# Side-chain edits in a minibinder against YceD

The target is the large ribosomal RNA subunit accumulation protein YceD from Rhodocyclales.

Target sequence: MSHQPEVIPDPFEFARRGSSLGGELDACSLPRLAESLCDVGAEQGVRYTLSGFVRDDKFFLDVKASANLTMQCQRCLGNVSCLVEADSRLLLVPRNEELPDEGLEEDDFDPIHAGHDLDVSGTIEEELLLALPLAPTHENCSMPAAQENGDERSPFAALKGLKPRG

Starting binder sequence: SFHRYMIVMKALKMAEEEYQLKARNWAKIHATLFNSAGGDQRIGILIRFKAWEKALEEEYQRDVAEIESYLN

The predicted pose of the binder on its target:
């Protein structure tokens, strides 16, 4: 069953205290994520942890989430189970301040605006959406109306049997 | 040989098709997050998706370079 929406009332204090919370969600109860799922009538559990901390006078929230999600295989159009793991470090920025833009390509965190009542399930959902495989396929399946071609959907399948020249 | 050339060209076409599929699916996720966000949240979403767009393009370019190494 889905949990009541959980809220972090003050995410900056959560980070200052070094607080942590975790739980489980039904992925199919997350409306934006559910649009990417198959078999939405069955429970698909998400295990998650949120951990707050302060480093160099900056407030961070680490988001970890893991789920086996049923998605549509892009080759055979049937169901495929995908292990999806999100592991993000979010820099908490007050809503009245600009997000840092420079250096993000080399930093190990992503800035977000935060304020009162941070939505736990919404945060987990966003991180899972960013962690979804973009073109999920079975390792071994055939197109619905075609002969078996296992790796032919991979760009490198066509190179089978060739040796690189260097 | 012409056979090798044709095989490599097929692989490059498949790499481009895979990139286009991933880009389309990525754009769908971006639209979902952007449209559901409040105005003050949208800049953060754009920053994260710019980094993703760059990473996706770099993956494609690495695939192309590896495939092209089979030509000569």
């Amino acid at each position: 069953m889905s949990h009541q929406p959980e809220v972090i009332p003050d995410p900056f204090e959560f980070a200052r205290r070094g607080s942590s919370l975790g739980g489980e969600l039904d992925a199919c109860s997350l409306p934006r994520l559910a649009e990417s799922l198959c078999d939405v009538g069955a429970e698909q559990g998400v295990r998650y942890t949120l951990s707050g901390f302060v480093r160099d006078d900056k407030f961070f929230l680490d988001v970890k989430a893991s789920a086996n999600l049923t998605m549509q295989c892009q080759r055979c159009l049937g169901n495929v189970s995908c292990l999806v793991e999100a592991d993000s470090r979010l820099l908490l920025v007050p809503r009245n301040e600009e997000l840092p833009d420079e250096g993000l390509e080399e930093d190990d965190f992503d800035p977000i605006h935060a304020g009162h009542d941070l939505d736990v399930s919404g945060t987990i959902e966003e991180e899972l959406l960013l962690a979804l495989p973009l073109a999920p396929t079975h390792e071994n399946c055939s197109m619905p109306a075609a002969q078996e071609n296992g790796d032919e959907r991979s760009p490198f399948a066509a190179l089978k049997g060739l040796k690189p020249r260097g | 040989s012409f056979h090798r050339y044709m095989i490599v060209m097929k692989a490059l076409k498949m790499a481009e098709e895979e990139y286009q599929l991933k880009a389309r699916n990525w754009a769908k996720i971006h639209a979902t997050l952007f449209n559901s966000a409040g105005g003050d949240q949208r800049i953060g979403i754009l920053i994260r998706f710019k980094a993703w767009e760059k990473a996706l393009e770099e993956e494609y370019q690495r695939d192309v370079a590896e495939i092209e190494s089979y030509l000569n």

All structures and binding effects described here are computed predictions, not laboratory measurements.

Variant 1. The starting binder is the first template. I43L alters a residue in its second helix that only grazes target Leu99. The edit is predicted to be harmless but no better, and is not kept. Leucine rests more fully against Leu99, a contact that seems to add little.

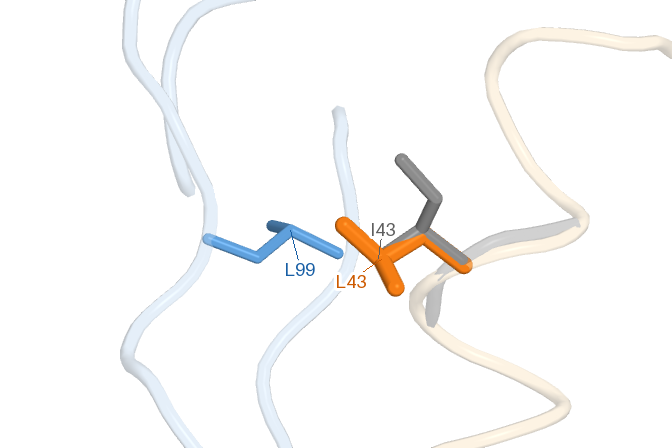
I43L beside target Leu99, with the old side chain in gray, the new one in orange and the target in blue. Dashes in these pictures mark polar contacts in a single prediction; the text goes by what most predictions agree on, which may be fewer bonds.

Variant 2. I45L changes a second-helix isoleucine that has no steady contact with the target. Computed binding goes up, and this variant becomes the template. Leu45 makes no steady contact either, but binder Trp26 now meets target Leu130, and binder Leu56 meets target Leu134. The benefit may be indirect, with the differently branched side chain adjusting how the helices settle.

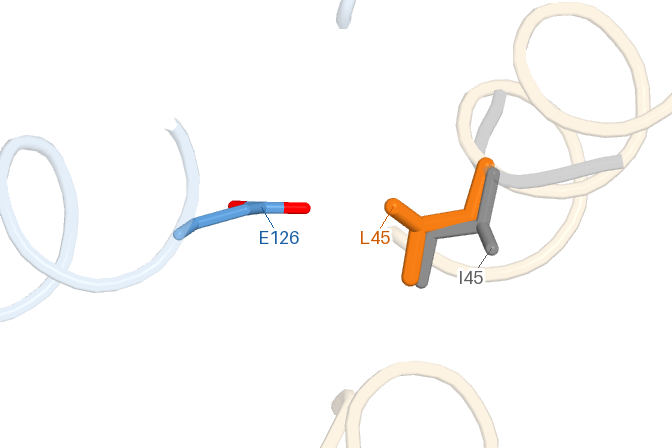
I45L, shown with target Glu126.

Variant 3. K28R changes a first-helix lysine with no lasting target contact, and D63Y replaces a second-helix aspartate lying against target Phe156. The pair ranks lower and is dropped. Arg28 finds no partner and Tyr63 stays on Phe156. Elsewhere, target Leu130 trades binder Trp26 for binder Arg48, and binder Ile47 leaves target Leu99. These shifts may explain the loss, but neither edit can be singled out.

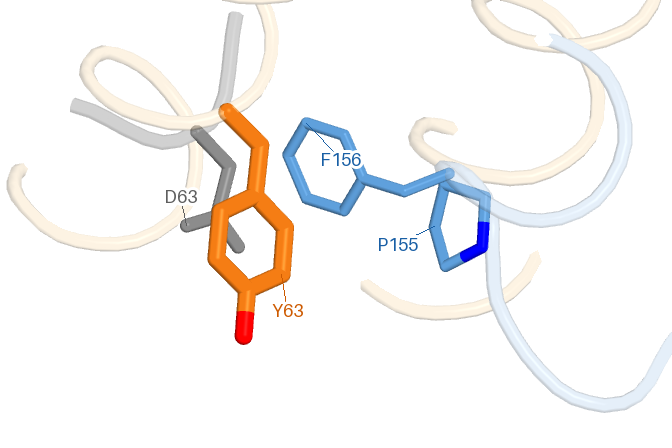
D63Y with target Pro155 and Phe156.

Variant 4. L21F enlarges a first-helix leucine touching target Gln74 and Ala135, while I43K puts a charge on the residue that, in this template, rests on target Leu99. Computed binding goes down, so the template stands. Both new side chains keep the old partners, and the contacts do not reveal the cause.

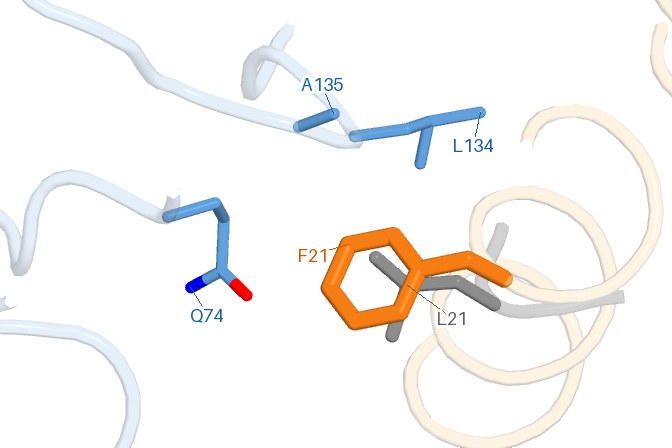
L21F with target Gln74, Leu134 and Ala135.

Variant 5. L45H replaces the leucine that still lacks a steady target contact. It comes with Y70W, near the end of the second helix, where tyrosine nestles among target Leu159, Leu162, Lys163 and Pro164. The pair is predicted to be very harmful and is discarded. No reliable bound arrangement emerges. Polar histidine might disturb the binder's packing, or the bulky indole might not fit the tyrosine's place.

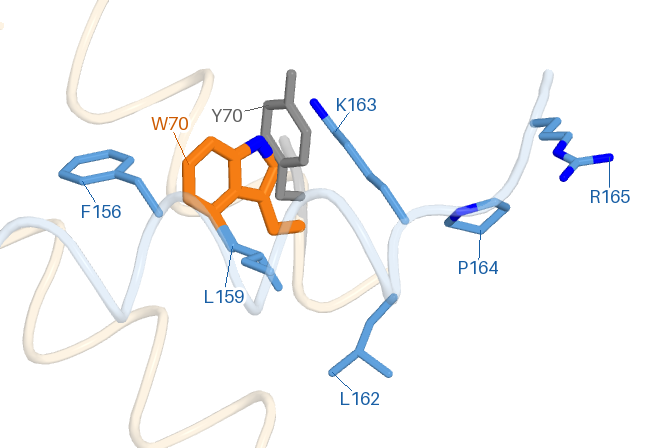
Y70W with target Phe156, Leu159, Leu162, Lys163, Pro164 and Arg165.

Variant 6. R4E reverses the charge of a first-helix arginine that hydrogen-bonds to the backbone of target Lys163 and lies against the similarly charged target Arg165. The ranking hardly moves, and Arg4 stays. Glutamate forms a salt bridge with Arg165 and touches target Leu162, but gives up the hydrogen bond. Gain and loss plausibly cancel.

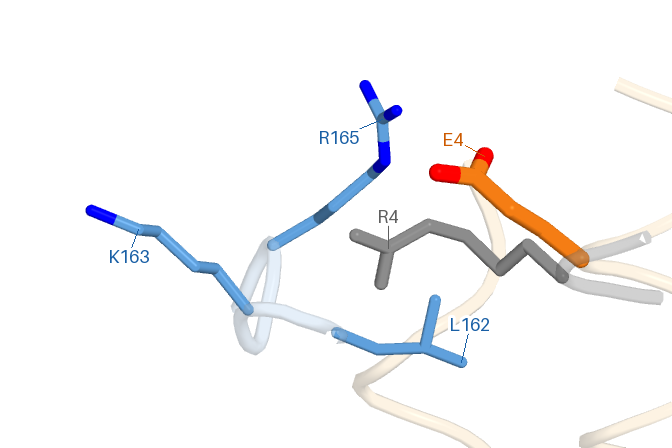
R4E with target Leu162, Lys163 and Arg165.

Variant 7. R48K exchanges one positive side chain for another in the second helix, where arginine forms salt bridges with target Asp110 and Glu127. Computed binding goes down sharply, and the edit is rejected. The binder can no longer be placed with confidence. Charge alone seems insufficient: arginine's broad guanidinium group can engage two carboxylates in a geometry that lysine's single amine may not reproduce.

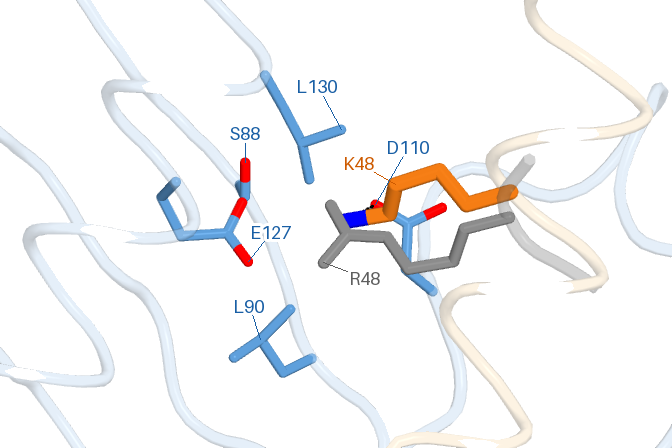
R48K with target Ser88, Leu90, Asp110, Glu127 and Leu130.

Variant 8. Y70F removes the hydroxyl from the ring that sits among target Leu159, Leu162, Lys163 and Pro164. The variant ranks level with the template, which is retained. Phenylalanine keeps the same neighbours, suggesting that the ring does the work on this largely nonpolar surface.

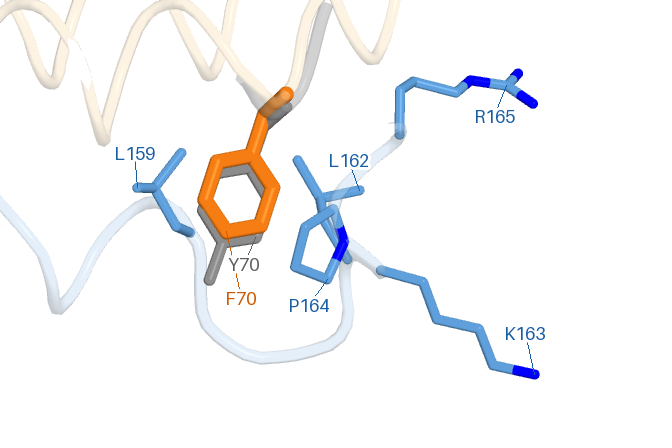
Y70F with target Leu159, Leu162, Lys163, Pro164 and Arg165.

Variant 9. D40S replaces an aspartate early in the second helix that forms a salt bridge with target Arg95 and, through its own backbone, a hydrogen bond to target His113. The edit is predicted to be harmful and is left behind. Serine preserves the backbone bond but loses Arg95, so the missing charge pair is the likely cost.

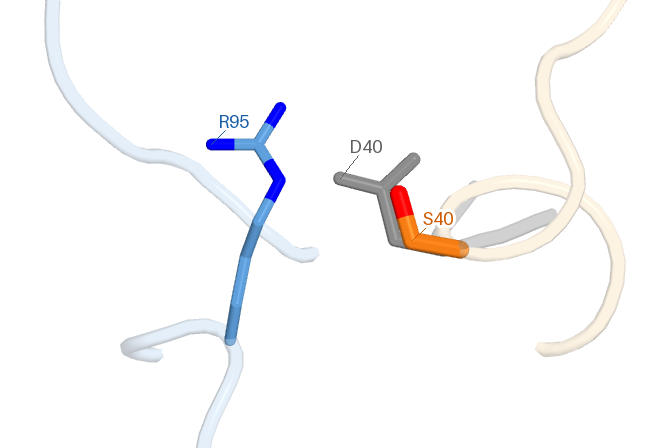
D40S with target Arg95.

Variant 10. D63M puts a flexible, nonpolar side chain in place of the aspartate on target Phe156. Computed binding is essentially unchanged, and Asp63 remains. Methionine reaches target Pro155 as well as Phe156, while binder Leu56 loses touch with target Leu134. The added packing may be offset, or simply worth little.

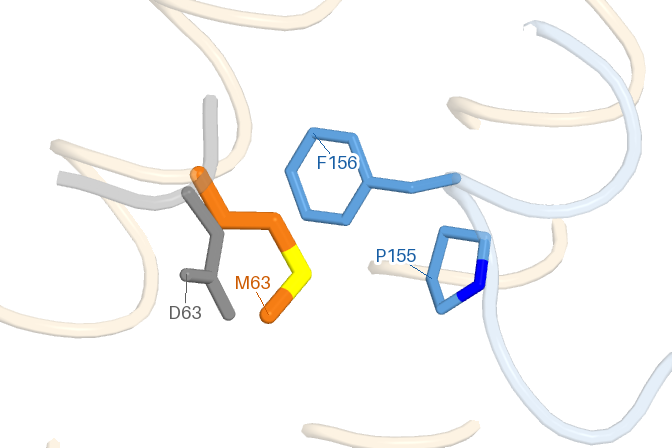
D63M with target Pro155 and Phe156.

Variant 11. W26V shrinks a first-helix tryptophan that lies across target Leu130 and Leu134. The edit is predicted to be harmless, though it is not carried forward. Valine holds on to Leu134, and binder Trp52 takes up contact with Leu130, perhaps making up for the lost ring.

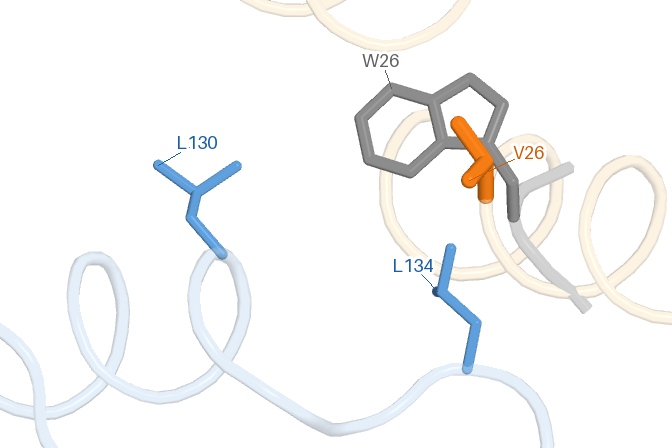
W26V with target Leu130 and Leu134.

Variant 12. A51K lengthens a second-helix alanine that makes no steady target contact. The variant ranks higher and is adopted as the template. Lysine forms a salt bridge with target Asp110 and a hydrogen bond to the backbone of target Phe109. Its reach and charge probably let it join binder Arg48 at this acidic patch without sacrificing an existing contact.

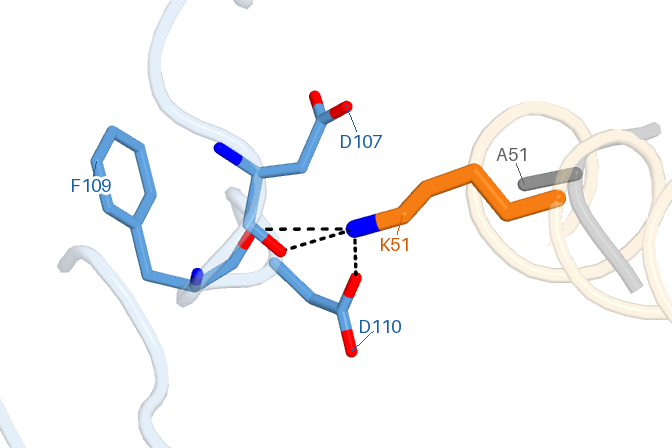
A51K with target Asp107, Phe109 and Asp110.

Variant 13. I43E introduces an acid where isoleucine leans on target Leu99. Computed binding holds steady, and the template keeps Ile43. Glutamate still touches Leu99, presumably through its methylene groups, and binder Asp40 now packs against its salt-bridge partner, target Arg95. The position appears not to require a hydrophobic residue.

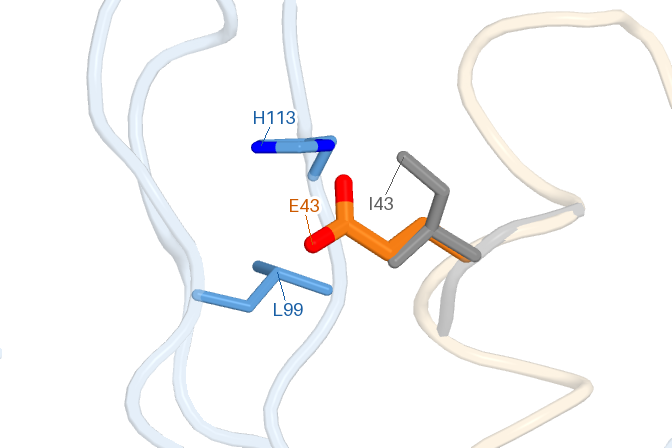
I43E with target Leu99 and His113.

Variant 14. L33E places an acid in the first helix, where leucine fits against target Glu126, Leu129 and Leu130. The variant ranks far lower and is set aside. There is no trustworthy model of its complex. A carboxylate here would probably be stripped of water by the target's leucines and repelled by Glu126.

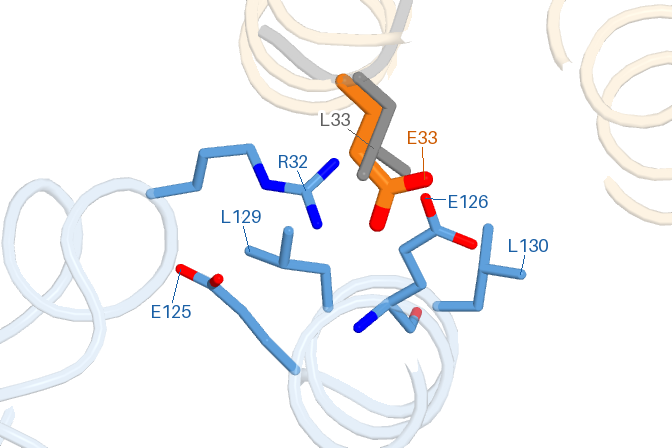
L33E with target Arg32, Glu125, Glu126, Leu129 and Leu130.

Variant 15. W26Q and W52Q replace a tryptophan on each helix: Trp26 touches target Leu130 and Leu134, and Trp52 touches Leu134. Together they are predicted to be helpful, and both enter the template. Gln26 stays on Leu134, while Gln52 lies against Leu130 and hydrogen-bonds to its backbone. Binder Arg48 gains contact with Leu130 and a salt bridge to target Glu126, and binder Asp40 settles against target Arg95. Slimmer, polar side chains may permit a closer fit, though the share of each edit is unknown.

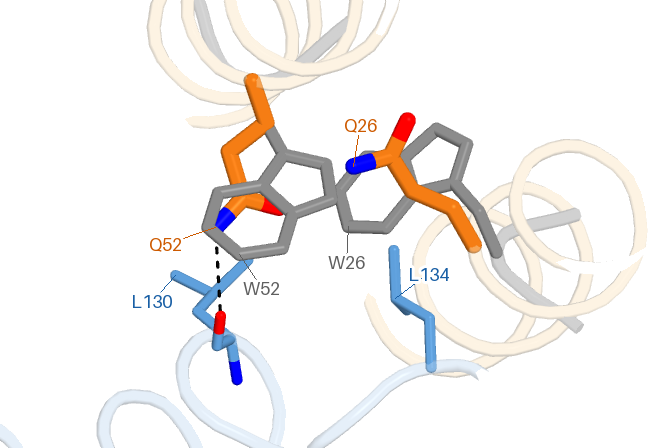
W26Q and W52Q with target Leu130 and Leu134.

Variant 16. H30M changes a first-helix histidine that only brushes target Leu130. Computed binding goes down, so His30 is retained. Methionine makes equally little contact, while binder Phe49 comes away from Leu130 and binder Asp40 loses its packing against target Arg95. The harm may therefore come from a shift in other side chains.

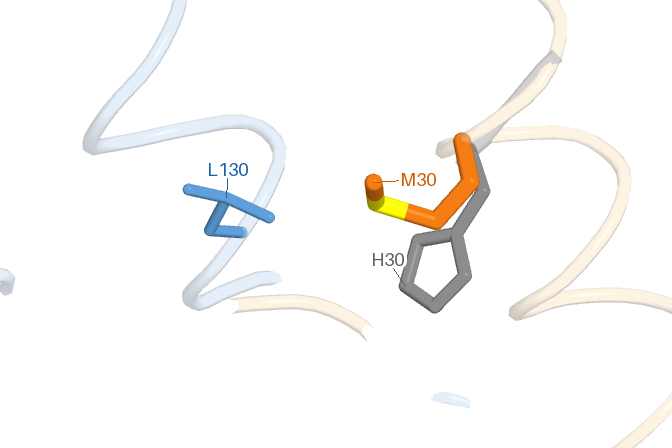
H30M with target Leu130.

Variant 17. H3R alters a histidine near the binder's amino terminus that has no regular target partner. The variant ranks about the same and is not taken up. Arginine also finds no partner, and a contact lost between binder Met14 and target Glu152 appears to matter little.

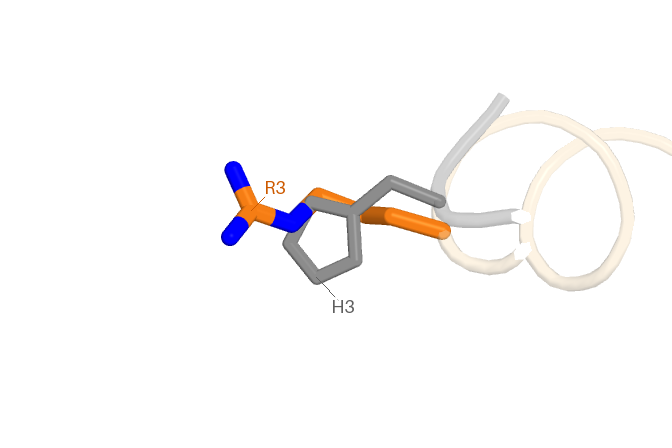
H3R, with no target residue near enough to be drawn.

The best design overall is variant 15, which carries W26Q, I45L, A51K and W52Q. It ranks far higher than the starting binder, and its interface is predicted with confidence.

Final binder sequence: SFHRYMIVMKALKMAEEEYQLKARNQAKIHATLFNSAGGDQRIGLLIRFKKQEKALEEEYQRDVAEIESYLN

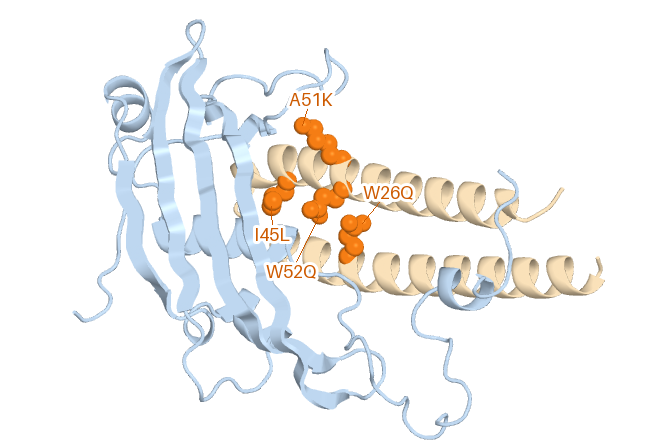
The whole final complex, with the target in pale blue, the binder in pale orange and side chains that differ from the start as orange spheres.

The predictions favor a binder that matches the target's charges around a nonpolar patch. Binder position 48 calls for arginine, which in the final model pairs with target Asp110, Glu126 and Glu127 and hydrogen-bonds to Ser88. A lysine at binder position 51 reinforces the contact with Asp110, and an aspartate at 40 answers target Arg95. Binder Leu33 supplies the hydrophobic contact with target Leu129 and Leu130, flanked by binder Ile29 and Phe49. Beside target Leu130 and Leu134, a pair of glutamines at binder positions 26 and 52 is preferred to a pair of tryptophans. At 45, leucine is preferred to isoleucine, and in the final model it touches target Glu126.

A second, mostly nonpolar surface runs from target Pro155 to Pro164 and is covered by binder residues including Ile7, Ala11, Met14, Ile67 and Tyr70. Phenylalanine serves about as well at 70, and binder positions 3, 4, 43 and 63 accept the single edits tried without predicted gain.

The predictions argue most strongly against lysine at binder position 48 and an acid at 33, and also against serine at 40 and methionine at 30. L45H with Y70W is heavily disfavored, and K28R with D63Y and L21F with I43K less so, although these warnings apply only to the edits as pairs.